# Substitutions at the interface of a nanobody and FliS

The target was the flagellar secretion chaperone FliS from Bdellovibrionota.

Target sequence: MAGPYGANQYKQTSIMTASKGQILLMLYEAAIRNVKKASLAIEKNDMVTKGTSIGKAHDILNELVNTLDFEVGGNIAQELERLYSFMIETLIKANIENSKDKLANIQHLLETLLEGWRGAVMQVNKSTAAK

Starting nanobody, numbered sequentially along the chain: QVQLVESGGGLVQAGGSLRLSCAASGRDLPMYAFGWFRRAPGKEREFVATITWFDDYTFYTDSVKGRFTISRDHAKNTVSLQMNSLRPEDTAVYYCAARPLFSSSYSEEGVKYWGQGTRVTVSA

Here is the predicted structure of the unmutated complex.
């Protein structure tokens, strides 16, 4: 049970450091889970689960695009937008073609980005804090 | 993790054309921007052109705009530089380069992998 003065400091710290970084990591992890689920669903010829899982991954990627701040992020945000758009296009093609290879490609890109984000979350926050 | 091998250099007359090629191998090519740098005799190495592997976004130094075209071929894993309307000042060793995405710089400092270089000589 948090004390009154600790609760205020904890909430501010949580919001500034944990909420942005943690939400980003959780979105990546959820996207990866759904891409893996879609790949397995293709393998099992389960087109309902494939469609549902791809739809969820698609929505998560669009959310990632919508959260970009181009004024603060500059070239990094622009490159991220282009990479997310590439993954969205590839996901759509994977759905049409039932392509596990394209899903594996997306999974690998997301895993690479996730690893980078775990190391760089504070740097992105420092960049976005510049006024 | 990425290996780069250039080819296509040589001797060409001013006003002529030459096509450089760079074979890229390794993992995660979509996570890189590829490009060309050049070093003229007695000068420091300078940026020429870059292309992002996954979507073909390009950027050129001013002195080559309209004359040089960078491209990539996913099937062959190659990056190419088509050099038209060549001038004697284009004489240099040309280096293929790979830069990780999300870098704030096109300078040498952002490059992680280099090729060995290929010589281009433009005679008057």
């Amino acid at each position: 049970m948090a004390g009154p003065y600790g609760a205020n400091q904890y909430k501010q710290t949580s919001i500034m450091t944990a909420s942005k970084g943690q939400i980003l990591l959780m979105l990546y992890e959820a996207a990866i889970r759904n891409v893996k689920k879609a790949s397995l669903a293709i393998e099992k010829n389960d087109m309902v689960t494939k469609g549902t899982s791809i739809g969820k991954a698609h929505d998560i990627l669009n959310e990632l695009v919508n959260t970009l701040d181009f004024e603060v992020g500059g070239n990094i945000a622009q490159e991220l937008e282009r990479l997310y758009s590439f993954m969205i296009e590839t996901l759509i093609k994977a759905n049409i073609e039932n392509s596990k290879d394209k899903l594996a490609n997306i999974q690998h890109l997301l895993e690479t980005l996730l690893e980078g984000w775990r190391g760089a979350v504070m740097q992105v926050n420092k960049s976005t804090a510049a006024k | 993790q990425v290996q780069l091998v250039e080819s296509g250099g040589g001797l060409v007359q001013a006003g002529g054309s030459l096509r450089l090629s760079c074979a890229a191998s390794g993992r995660d090519l979509p996570m890189y921007a590829f490009g060309w740098f050049r070093r003229a005799p007695g000068k420091e190495r300078e940026f020429v052109a870059t292309i992002t592997w996954f979507d073909d976004y390009t950027f050129y130094t001013d002195s080559v705009k309209g004359r040089f075209t960078i491209s990539r071929d996913h099937a062959k894993n190659t990056v190419s530089l088509q050099m038209n309307s060549l001038r004697p000042e284009d004489t240099a060793v040309y280096y293929c380069a790979a830069r990780p995405l999300f870098s704030s710089s096109y300078s040498e400092e952002g490059v992680k992998y280099w090729g060995q270089g290929t010589r281009v000589t433009v005679s008057a």

All structures and outcomes described here came from computation rather than measurement.

## CDR2 and CDR3 at target E79 and R82

The first round tested R99A in CDR3, where the arginine formed a salt bridge with target E79. Introducing it gave much looser predicted binding than the starting design, which remained the parent, the best design so far. The variant could not be placed reliably on FliS, probably because alanine left the glutamate without a charged partner.

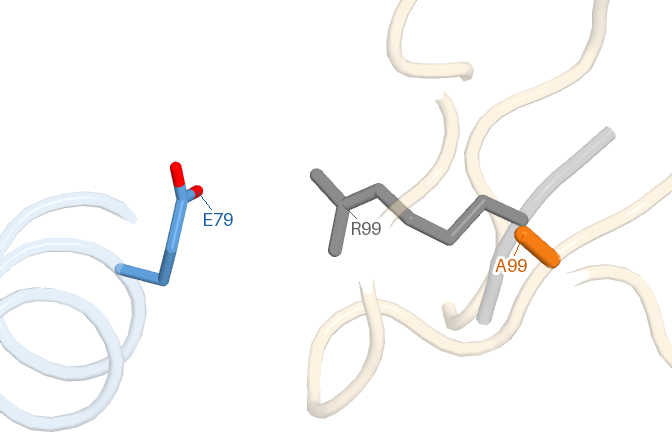
R99A beside target E79, with the old side chain in gray, the new one in orange and the target in blue. Throughout, dashed lines are the polar contacts of just the one model drawn; the text follows the consensus of the predictions, so the two can differ.

Round 2 combined F54Y, at a CDR2 ring lying against target R82, L83 and F86, with R99E at the salt bridge. The variant looked like a far worse binder than the parent in the prediction and had no dependable pose. Repulsion from target E79 was a plausible cause, although the two substitutions were not separated.

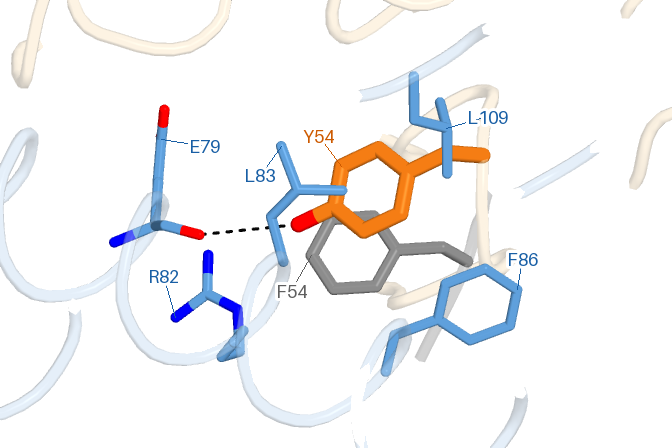
F54Y among target E79, R82, L83, F86 and L109.

In round 3, Y57E replaced a tyrosine that rested on target R82. The change decreased the binder's predicted affinity, and its new contacts were uncertain. Glutamate could in principle have paired with arginine, so the loss suggested that a broad ring suited this position better than a charge.

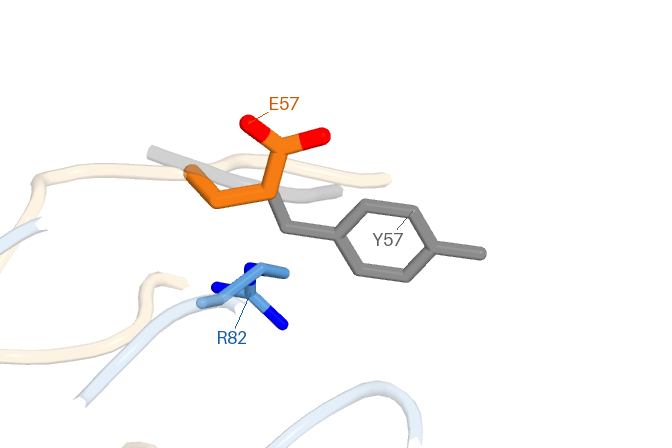
Y57E beside target R82.

Round 4 made D55N at an aspartate that lay against target R82 and formed a salt bridge with it. Bearing this substitution, the binder was predicted to bind much less strongly, and no convincing complex emerged. Asparagine is close to aspartate in size but neutral, which pointed to the lost charge.

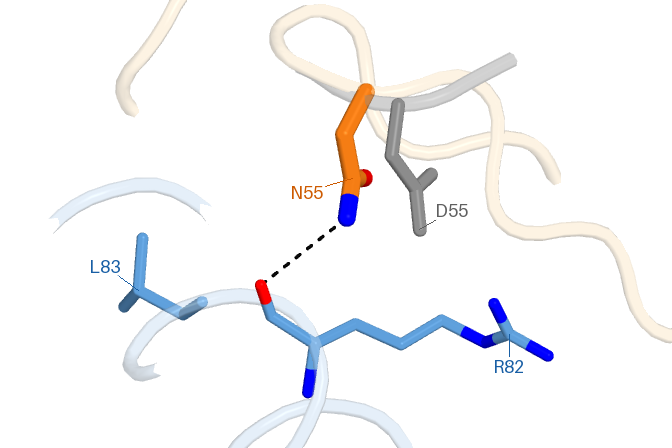
D55N near target R82 and L83.

Round 5 paired L101F and S103M in CDR3, where the leucine grazed target E79 and the serine had no consistent partner. Against the parent, the computed result was far worse. The larger side chains may have crowded the loop, but without a reliable structure neither could be singled out.

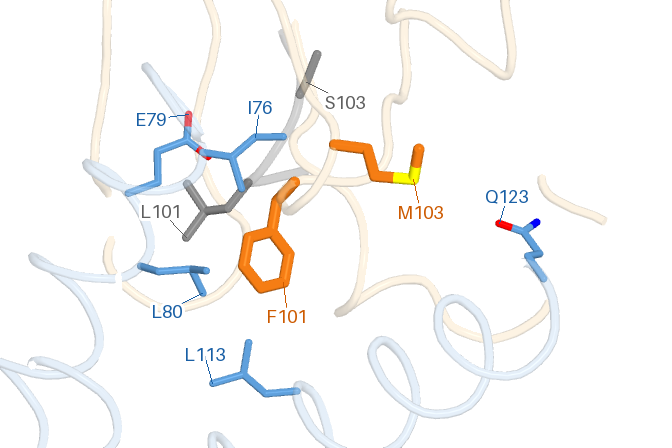
L101F and S103M with target I76, E79, L80, L113 and Q123.

## CDR1 near target H108

Round 6 joined R27N, at an arginine that only brushed target H108, to F54Y, at the ring against target R82, L83 and F86. With both made, binding was expected to be compromised, and the pose was unresolved. Both variants containing F54Y had thus lost ground, hinting that a hydroxyl fitted poorly on this largely nonpolar patch, though it was never tested alone.

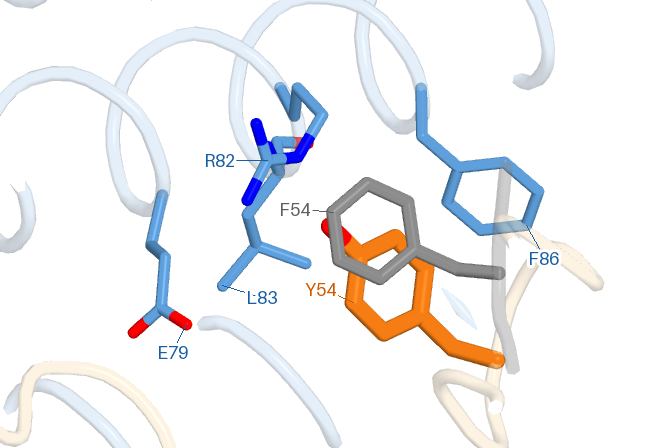
F54Y with target E79, R82, L83 and F86.

In round 7, D28K replaced an aspartate that lay against target H108 and hydrogen-bonded to it. Introducing lysine loosened predicted binding and left no trustworthy placement. Its long, positive side chain probably could not reproduce the short carboxylate's bond to the histidine.

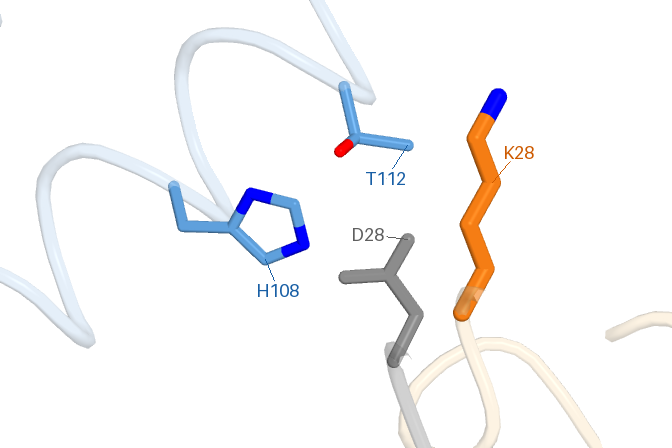
D28K near target H108 and T112.

Round 8 tested R27Q at the arginine in marginal contact with target H108. The modelled variant looked neither better nor worse than the parent, so the starting design was retained. Glutamine made no persistent contact, suggesting that the arginine had contributed little.

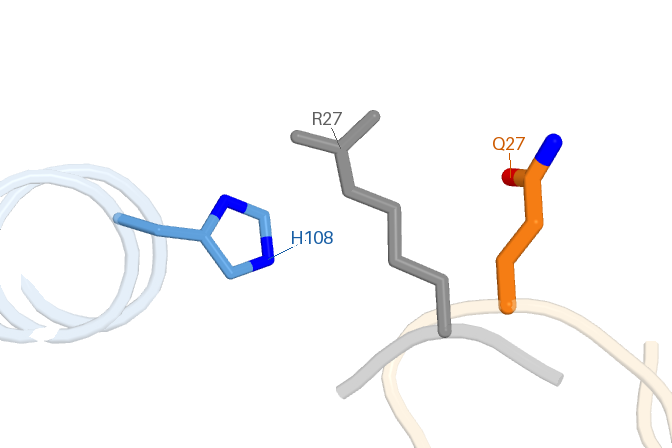
R27Q near target H108.

## CDR3 along the target helix bearing I76 and L80

Round 9 made F102V. The phenylalanine contacted target I76, E79, L80, L83 and L113, and its backbone hydrogen-bonded to E79. The change lowered computed affinity, and the binder's position became uncertain. Valine, short and branched close to the backbone, may have reached too little of this hydrophobic surface.

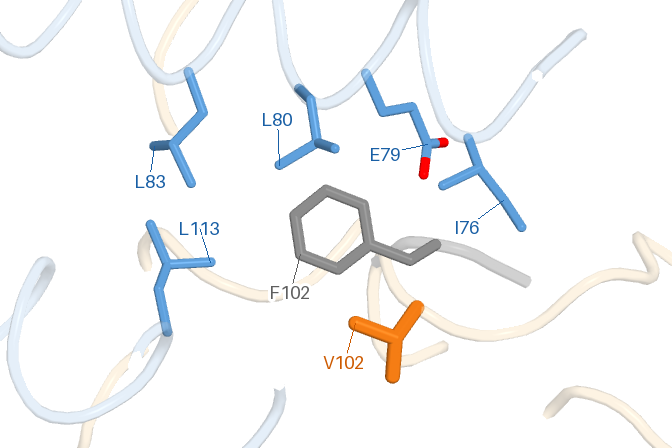
F102V laid onto the parent's pose, with target I76, E79, L80, L83 and L113.

Round 10 combined F102L, at the same ring, with S103T, at the neighbouring serine that lacked a steady contact. Bearing both substitutions, the binder was predicted to bind more strongly and became the parent. L102 kept the backbone bond and the packing against target I76, E79 and L80, but lost L83 and L113, while T103 lightly touched target N75, I76 and E79. Leucine's greater reach than valine may have preserved enough packing, although the gain could not be assigned to either substitution.

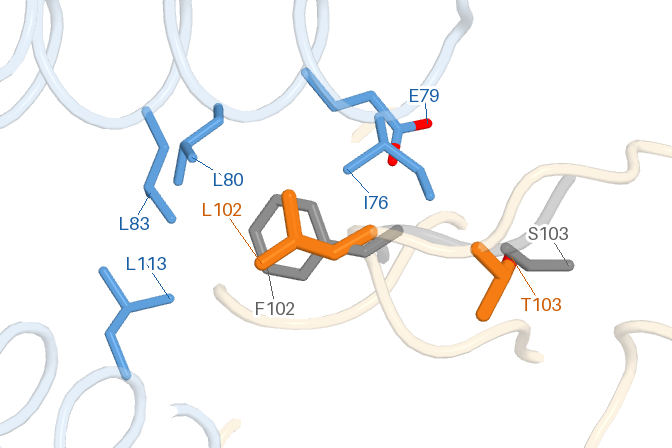
F102L and S103T with target I76, E79, L80, L83 and L113.

In round 11, L101G removed the leucine side chain that skimmed target E79. Relative to the new parent, the prediction was far worse, with no well-defined complex. So slight a contact did not explain the loss; glycine may instead have made the loop too flexible.

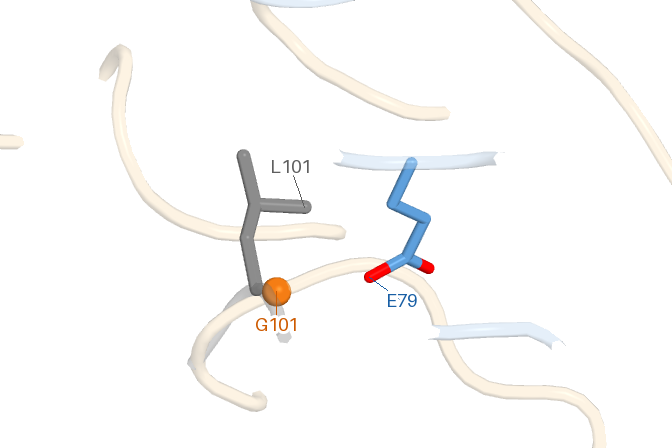
L101G laid onto the parent's pose beside target E79.

Round 12 coupled D28S, at the hydrogen bond to target H108, with L101E, at the leucine next to target E79. With these changes, binding was expected to be severely impaired, and no new contacts could be established. Serine may have fallen short of the histidine, the two glutamates may have repelled each other, or both.

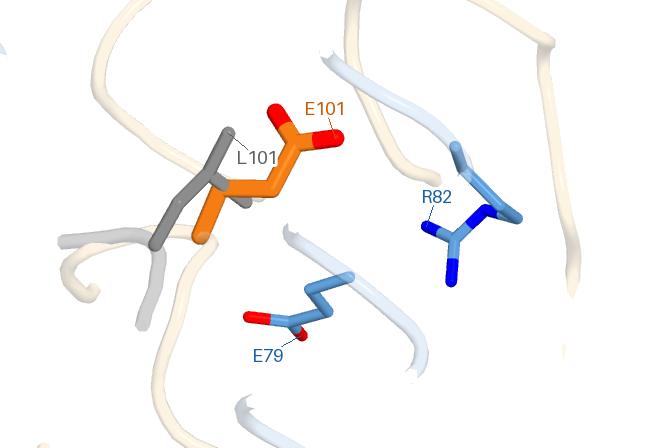
L101E laid onto the parent's pose near target E79 and R82.

## CDR1 and CDR3 at the interface margins

Round 13 introduced P30Q and S105L, where the proline had faint contact with target L109 and the serine had no regular partner. Predicted binding tightened, and both substitutions passed into the parent. In a shifted pose, binder Q30 hydrogen-bonded to target N105 and lay against L109, while binder L105 rested on target N75. The longer side chains plausibly extended the interface at both ends, though their separate contributions were unknown.

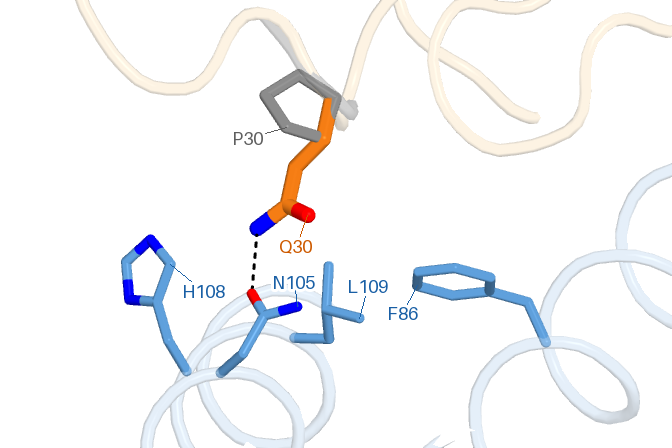
P30Q with target F86, N105, H108 and L109, the old binder laid onto the new pose.

## The CDR2 loop around target R82

Round 14 made D56G at an aspartate with no lasting target contact. In the prediction, the variant looked like a better binder than the parent and replaced it. Glycine had no steady partner either, so contacts did not account for the gain. It may have eased a turn between binder D55 and Y57, both of which engaged target R82.

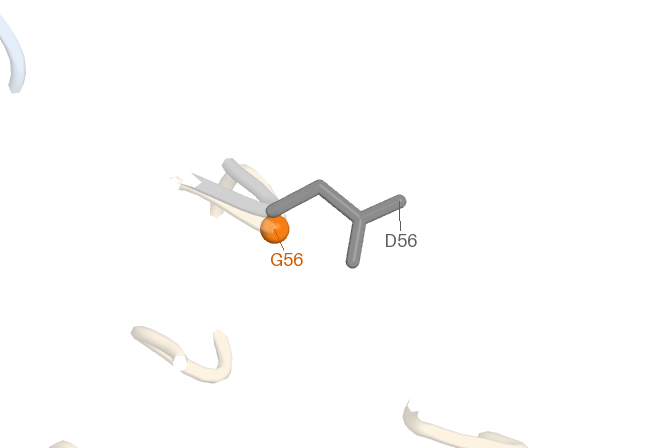
D56G, with no target residue close enough to be drawn.

Round 15 combined T52I, at a threonine that grazed target E79 and R82, with Y57I, at the ring resting on R82. Together they sharply decreased predicted affinity, and the parent was kept. No credible pose was found. Loss of the ring was a possible cause, as with Y57E, but added nonpolar bulk at position 52 could also have contributed.

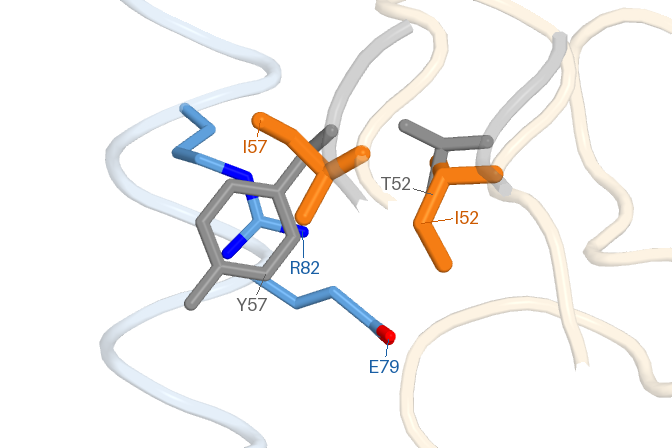
T52I and Y57I near target E79 and R82.

## The interface as a whole

The best design came from round 14 and carried P30Q, D56G, F102L, S103T and S105L. It was predicted to bind far better than the starting nanobody, with moderate confidence in the modelled interface.

Final sequence: QVQLVESGGGLVQAGGSLRLSCAASGRDLQMYAFGWFRRAPGKEREFVATITWFDGYTFYTDSVKGRFTISRDHAKNTVSLQMNSLRPEDTAVYYCAARPLLTSLYSEEGVKYWGQGTRVTVSA

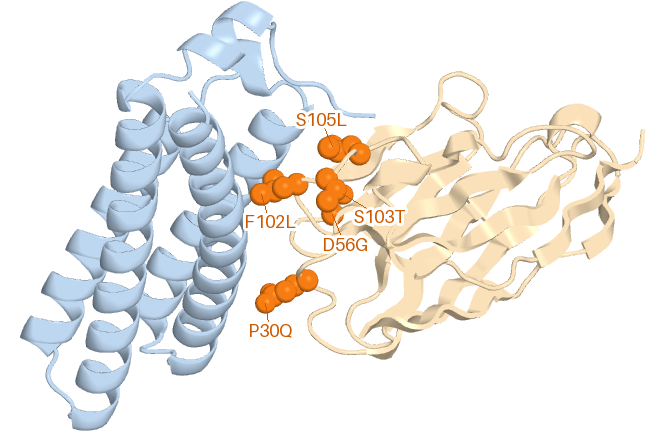
The final complex, with FliS in pale blue, the binder in pale orange and the side chains that differ from the start as orange spheres.

The predictions favored a binder that matched two opposite charges on the helical surface of FliS, with positive R99 facing target E79 and negative D55 facing target R82. Around these salt bridges they favored aromatic Y57 against target R82, F54 against target R82, L83 and F86, and a hydrophobic residue longer than valine at 102, over target I76 and L80. Leucine was preferred at 101, where it finally lay against target E79 and L83. In CDR1, D28 supplied a hydrogen bond to target H108, and M31, never varied, covered target L109 and T112.

Predicted gains came from L102 with T103, from polar Q30 with nonpolar L105 at the margins, and from glycine at 56. The predictions disfavored neutralizing either salt bridge, placing lysine at 28, removing the ring at 57 and putting glycine at 101. With less certainty, because they were tested only in combination, they also argued against serine at 28, isoleucine at 52, tyrosine at 54, phenylalanine or glutamate at 101, and methionine at 103.